Target, a YcfA family protein from the Patescibacteria group: MPKLTQLKPREIEKILSNNGFVVNVSKSSHKQYFNPKTKAHTTVSFHSKAIPVGTLRSIIRQSQLNSDLFRR

Starting binder, a nanobody (VHH) numbered sequentially along its chain: QVQLQESGGGLVQAGGSLRLSCAASGSIYNIIFMGWYRQAPGKEREFVATITNSGNTEYADSVKGRFTISRDNAKNTVYLQMNSLKPEDTAVYYCAVFVQLGRGSGGYKEYWGQGTQVTVSS

The site centred on target strands bearing Val22 to Asn24, Gln32 to Phe34 and Lys39 to Thr43, with Pro36 in a loop and Ile59 and Gln62 in a neighbouring helix. The binder's CDR1 lay across the strands, its CDR2 hydrogen-bonded along Val23 to Val25, and its CDR3 reached Lys39 and His41. Every structure and binding outcome here was computed, not measured. Each trial mutated the template, meaning the best design so far, and was compared with it.

Trial 1 was Ile32Val+Phe33Leu+Gly104Phe+Tyr108Asp. The binder's Ile32 and Phe33 had both rested on target Asn24 and Gln32, with Phe33 also covering Val22, Tyr33 and Phe34. Gly104 had grazed target Thr43, and Tyr108 had lain against Lys39 and His41. Predicted binding fell sharply. No reliable pose emerged, so new contacts could not be read. Shrinking several packing side chains at once may have removed too much nonpolar surface.

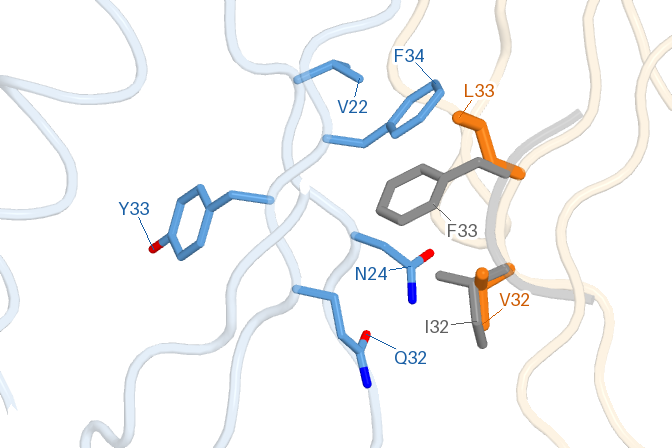
Phe33Leu and Ile32Val near target Val22, Asn24, Gln32 and Phe34, with the variant laid onto the earlier pose (old side chains gray, new ones orange, target residues blue). In every panel, a dashed line is a polar contact in that particular model; the text goes by what most predictions agree on, which may be fewer bonds.

Trial 2 was Ile32Gln+Phe33Thr+Ser54Leu+Gly107Tyr. Besides the same CDR1 pair, it replaced Ser54, which had hydrogen-bonded to target Asn24 and the Val25 backbone, and Gly107, which had skimmed His41. Modelled binding deteriorated severely, again without a dependable pose. Losing both an aromatic ring and a bonding hydroxyl was a plausible cause, though no single mutation could be blamed.

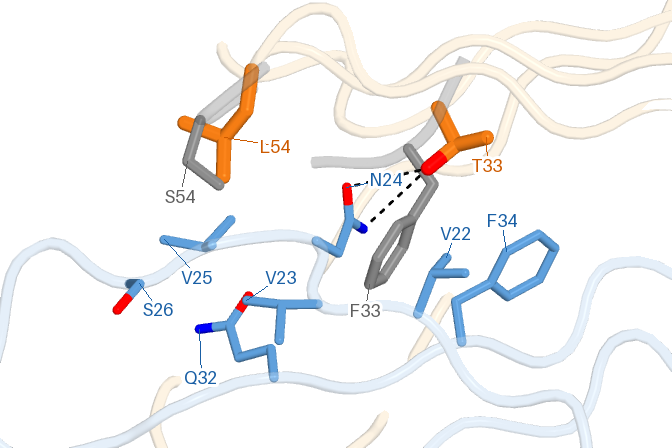
Phe33Thr and Ser54Leu near target Val22 to Ser26, Gln32 and Phe34.

Trial 3 was Arg103Pro, at a CDR3 position with no lasting target contact. Carrying it, the binder was predicted to be much weaker than the template. Proline made no stable contact either, so contacts did not explain the result. Its ring restricts the backbone and may have disfavoured the loop's binding shape.

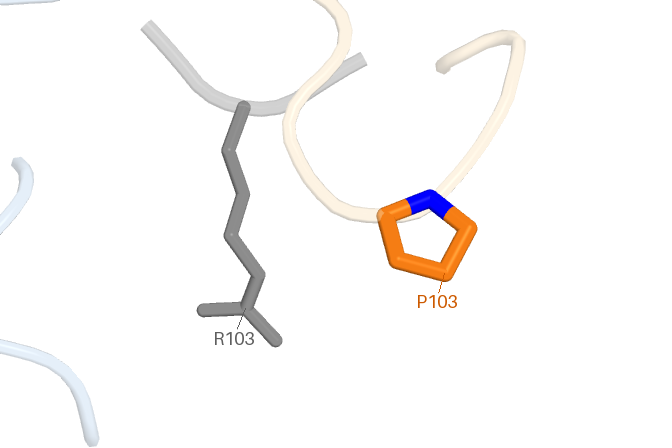
Arg103Pro, with the old binder laid onto the new pose and no target residue close enough to draw.

Trial 4 was Tyr108Leu. The tyrosine had lain against target Lys39 and His41 and hydrogen-bonded to the Lys39 backbone. The mutation strengthened the predicted interaction and joined the template. Leucine gave up the Lys39 contacts and settled against target Phe34 and His41, while the binder's Phe33 exchanged target Tyr33 for His41. A compact nonpolar side chain apparently suited these rings well enough to outweigh the lost hydrogen bond.

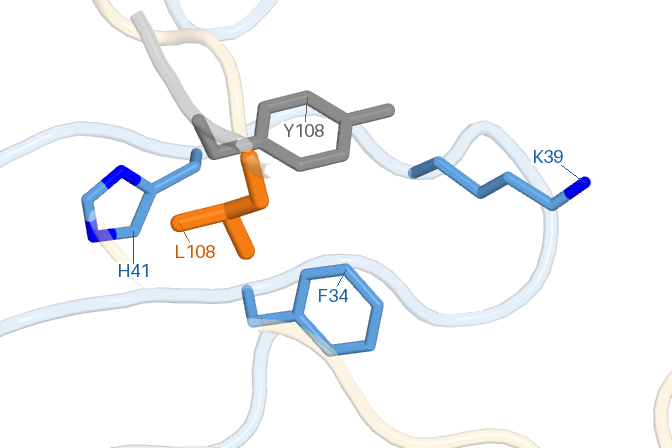
Tyr108Leu beside target Phe34, Lys39 and His41.

Trial 5 was Phe33Gln+Asn53Pro+Thr57Ser+Leu108Ile. Phe33 had spanned target Val22, Asn24, Gln32, Phe34 and His41, and Leu108 had shared those last two rings. The Asn53 backbone had bonded to target Asn24, and Thr57 had brushed Val22. Per the model, the set lowered affinity. Gln33 bonded to the target backbone at Val22 and Phe34 but covered less of the site. Pro53, lacking a backbone NH, only leaned on Asn24, Ser57 made no steady contact, and Ile108 lost Phe34. The new hydrogen bonds seemingly did not repay these losses.

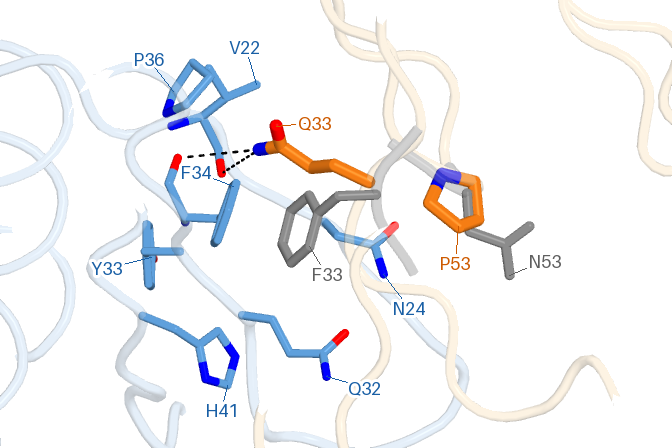
Phe33Gln and Asn53Pro near target Val22, Asn24, Gln32 and Phe34.

Trial 6 was Ile32Gln+Gly104His+Gly106Gln+Leu108Gln. Ile32 had sat on target Asn24 and Gln32, and Leu108 on Phe34 and His41. Gly104 had been free of the target, and Gly106 had grazed His41 and Gln62. Together the mutations greatly weakened computed binding. Gln32 and Gln108 of the binder hardly reached their former partners, the glycine replacements found none, and its Thr52 let go of target Val23. Trading nonpolar side chains for amides may have loosened the fit.

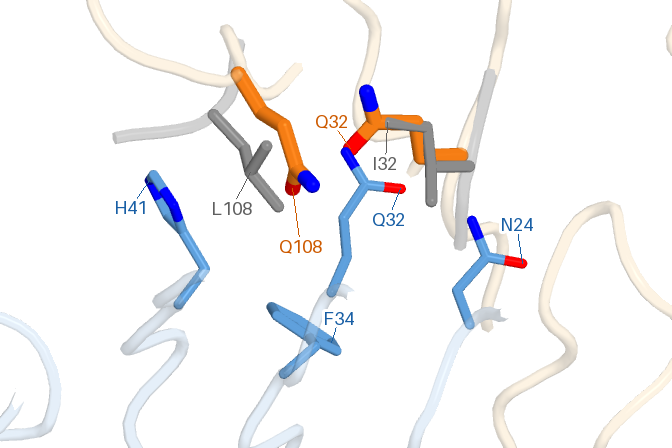
Ile32Gln and Leu108Gln near target Asn24, Gln32, Phe34 and His41.

Trial 7 was Asn53Arg+Phe98Tyr+Gln100Arg+Ser105Arg. The Asn53 backbone had bonded to target Asn24, Phe98 had pressed on Phe34 and Lys39, Gln100 had hydrogen-bonded to Gln32, and Ser105 had only brushed Gln62. Predicted binding went up, and all four mutations entered the template. Arg53 and Tyr98 kept the old contacts, while Arg100 now rested against target Gln32. Arg105 hydrogen-bonded to target Thr42 and the Thr43 backbone, lay along Ile59 and Gln62, and bonded to Gln62 through its own backbone. Arginine's reach and hydrogen-bond donors probably helped bridge strand and helix, although this mutation was never tested alone.

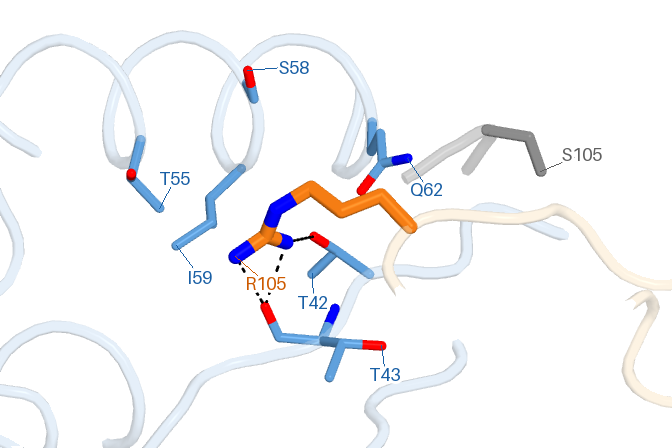
Ser105Arg among target Thr42, Thr43, Ile59 and Gln62, with the old binder laid onto the new pose.

Trial 8 was Thr50Lys+Asn56Ser+Tyr98Gln+Leu108Met. Thr50 had touched target Pro36, Asn56 had bonded to the Val23 backbone, and Tyr98 and Leu108 had flanked Phe34, reaching Lys39 and His41 respectively. Modelled binding deteriorated steeply, leaving no trustworthy pose. A long, charged lysine beside the proline and the loss of the tyrosine ring were both possible causes.

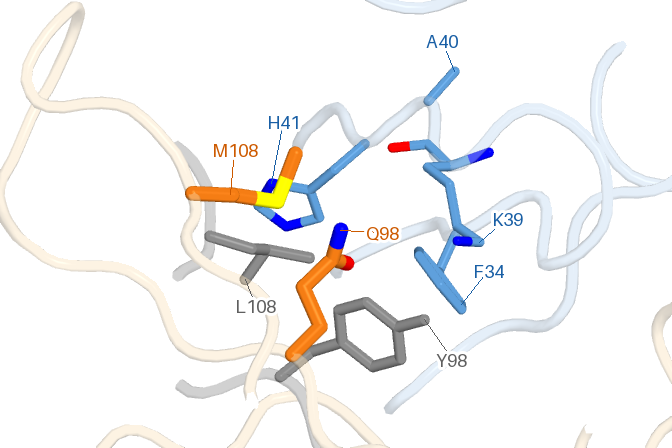
Leu108Met and Tyr98Gln near target Phe34, Lys39 and His41, with the variant laid onto the earlier pose.

Trial 9 was Ile32Tyr, replacing a CDR1 side chain that had rested on target Asn24. With it, the binder was expected to be weaker than the template. Tyrosine lay on target Gln32 instead, and the binder's Leu108 lost touch with Phe34. The larger ring may have disturbed the packing across the strands.

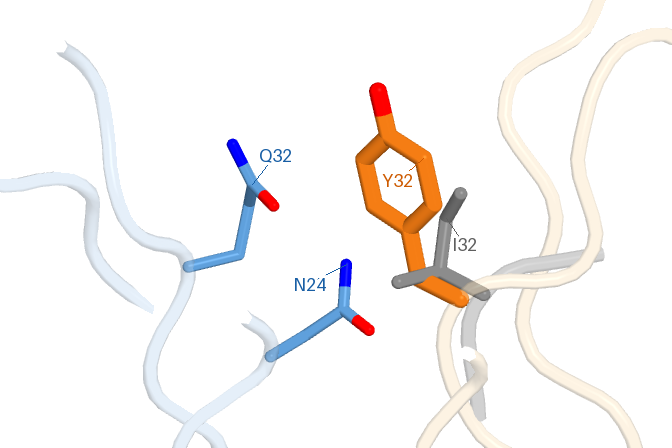
Ile32Tyr beside target Asn24 and Gln32.

Trial 10 was Glu58Leu, at a CDR2 position that had scarcely reached target Val22. The mutation strengthened the computed interaction and was carried into the template. Leucine packed against target Val22 and Pro36. These nonpolar side chains offer a carboxylate no partner, so covering them with a hydrocarbon was probably the better match.

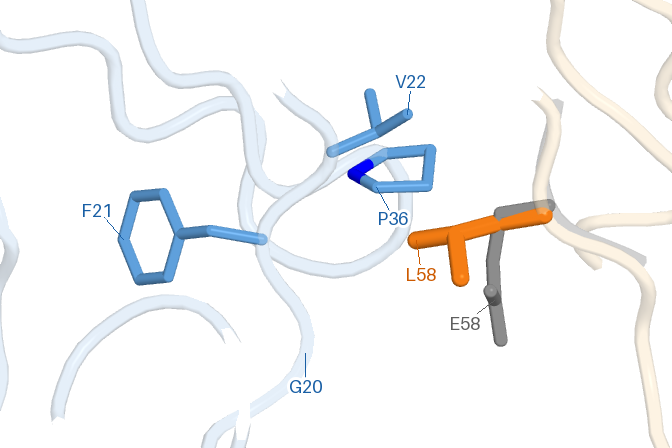
Glu58Leu beside target Gly20, Phe21, Val22 and Pro36.

Trial 11 was Leu58Val, shortening the side chain that had covered target Val22 and Pro36. Per the model, it lowered affinity. Valine touched the same residues, and the binder's distant Arg105 lost its backbone bond to target Gln62. The local contacts did not explain the drop, but a shorter side chain branched near the backbone may have filled the patch less well.

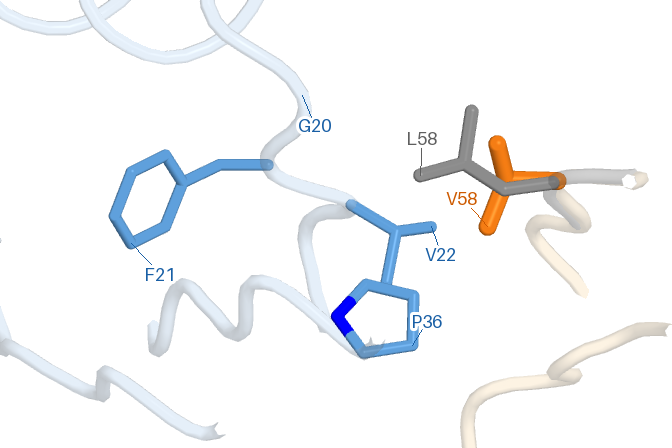
Leu58Val beside target Val22 and Pro36.

Trial 12 was Phe33Leu. The ring had stretched across target Val22, Asn24, Gln32, Phe34 and His41. This one mutation greatly weakened predicted binding. The pose shifted, leaving leucine on target Val22, Phe34 and Pro36, and the binder's Thr52 lost its hold on Val23. Being nonpolar was apparently not enough here, and the broad, flat ring probably helped set the binder's position.

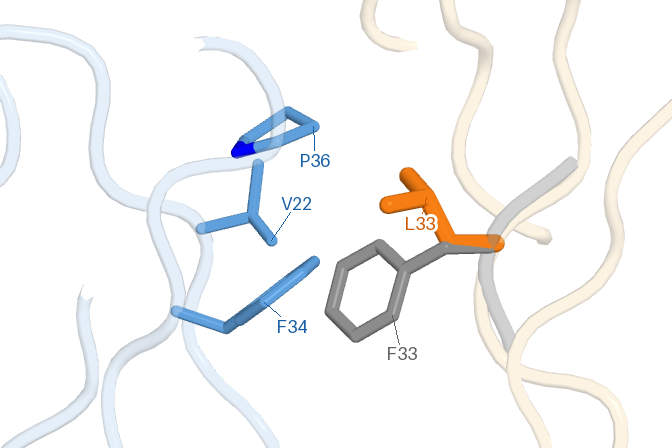
Phe33Leu near target Val22, Phe34 and Pro36, with the old binder laid onto the new pose.

Trial 13 was Leu58Thr, again replacing the leucine on target Val22 and Pro36. Computed binding dropped steeply. Threonine still touched both, but the binder's framework Tyr37 stopped packing against Pro36. Threonine is shaped much like valine, so the larger penalty suggested that its hydroxyl was unwelcome on this nonpolar patch.

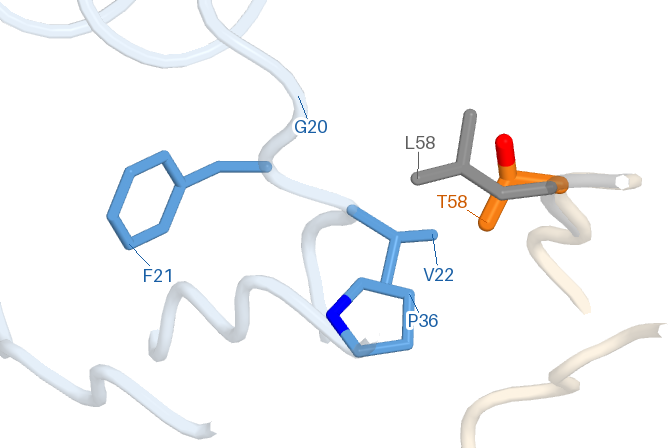
Leu58Thr beside target Val22 and Pro36.

Trial 14 was Ile32Asn+Ser54Thr+Leu58Met+Arg100His. Ile32 had rested on target Asn24, Ser54 had bonded to Asn24 and Val25, Leu58 had covered Val22 and Pro36, and Arg100 had lain on Gln32. Predicted binding deteriorated badly. Asn32 hydrogen-bonded to target Gln32 and Met58 extended to Gly20 and Phe21, but Thr54 and His100 made only glancing contact. The binder's Thr52 and Arg105 also lost their bonds to target Val23 and Gln62. Disruption of CDR2's hydrogen bonds may have dominated, and methionine's own effect remained unknown.

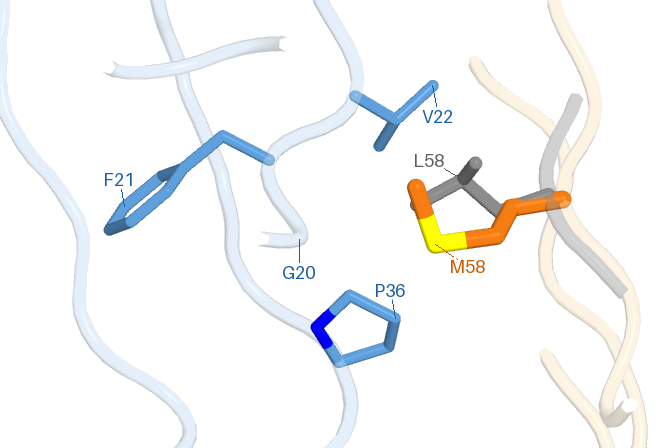
Leu58Met beside target Gly20, Phe21, Val22 and Pro36.

Trial 15 was Gly106Ser, at a CDR3 position that had skimmed target His41. Carrying it, the binder was predicted to be about as strong as the template, which was retained. Serine found no lasting partner, and the neighbouring Arg105 lost a hydrogen bond to target Gln62. The position seemed to tolerate a small side chain without profiting from it.

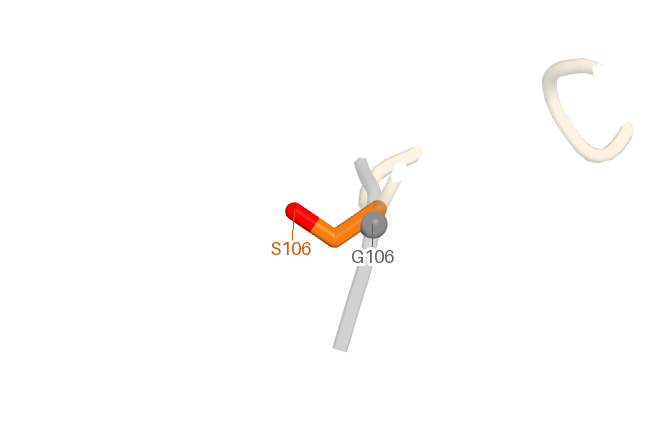
Gly106Ser, with no target residue close enough to draw.

Trial 16 was Tyr98Lys+Arg100Asn+Arg105Gln+Glu110Tyr. Tyr98 had pressed on target Phe34 and Lys39, and Arg100 on Gln32. Arg105 had bonded to target Thr42, Thr43 and Gln62, and Glu110 had formed a salt bridge with Lys39. The set severely weakened the modelled interaction, and no pose could be trusted. It removed Lys39's acidic partner, put a like charge nearby and shortened both arginines, any of which could have contributed.

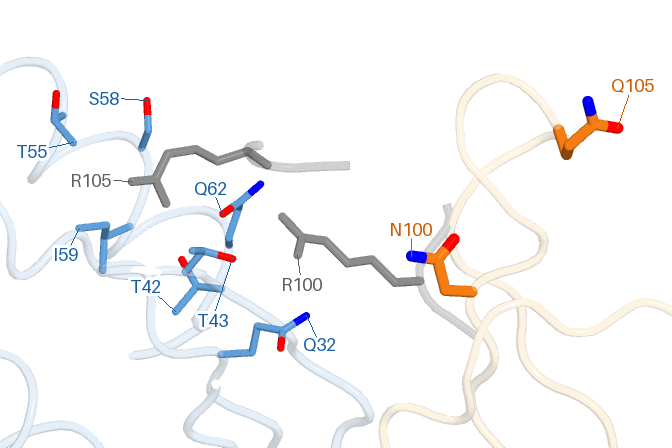
Arg105Gln and Arg100Asn near target Gln32, Thr42, Thr43 and Gln62, with the variant laid onto the earlier pose.

Trial 17 was Leu108Gln, replacing the leucine against target Phe34 and His41. Per the model, it lowered affinity. Glutamine kept only His41, and the binder's Arg105 lost its bonds to target Thr43 and Gln62. A polar amide probably suited Phe34 less well and held CDR3 less firmly.

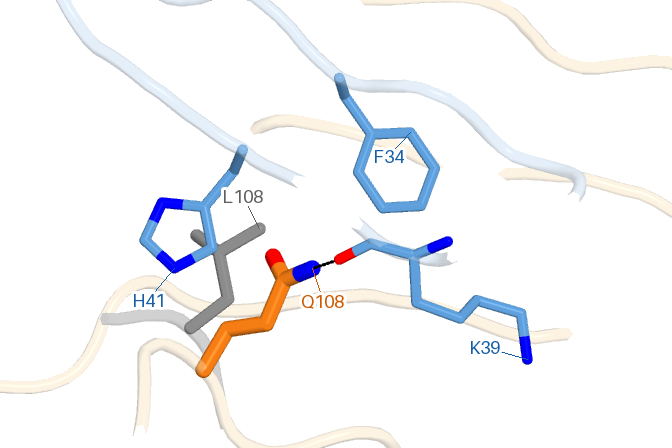
Leu108Gln beside target Phe34, Lys39 and His41.

The best design came from trial 10 and carried Asn53Arg+Glu58Leu+Phe98Tyr+Gln100Arg+Ser105Arg+Tyr108Leu. It had a confidently modelled interface and was predicted to bind far better than the starting nanobody.

Its sequence: QVQLQESGGGLVQAGGSLRLSCAASGSIYNIIFMGWYRQAPGKEREFVATITRSGNTLYADSVKGRFTISRDNAKNTVYLQMNSLKPEDTAVYYCAVYVRLGRGRGGLKEYWGQGTQVTVSS

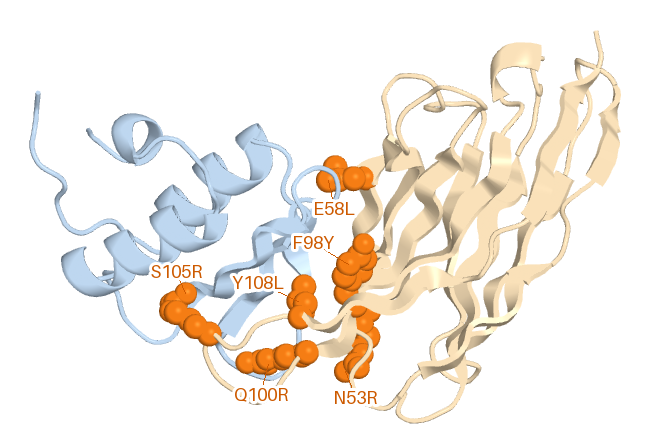
The whole final complex, with the target pale blue, the binder pale orange and the side chains that differ from the start as orange spheres.

The predictions favoured a binder that covered the target's exposed nonpolar side chains with well-fitted ones of its own. Single mutations supported phenylalanine at binder position 33 across the strands, leucine at 58 on target Val22 and Pro36, leucine at 108 on target Phe34 and His41, and isoleucine over tyrosine at 32.

Other features were supported only by their contacts and by combined mutations. The binder's Thr52, Arg53 backbone, Ser54 and Asn56 hydrogen-bonded along target Val23 to Val25. An aromatic ring at 98 and an acid at 110 met target Lys39, and a long arginine at 105 reached target Thr42, Thr43 and Gln62. The predictions argued against leucine at 33, short or polar side chains at 58, tyrosine or glutamine at 108, and proline at 103, even though that position lay clear of the target.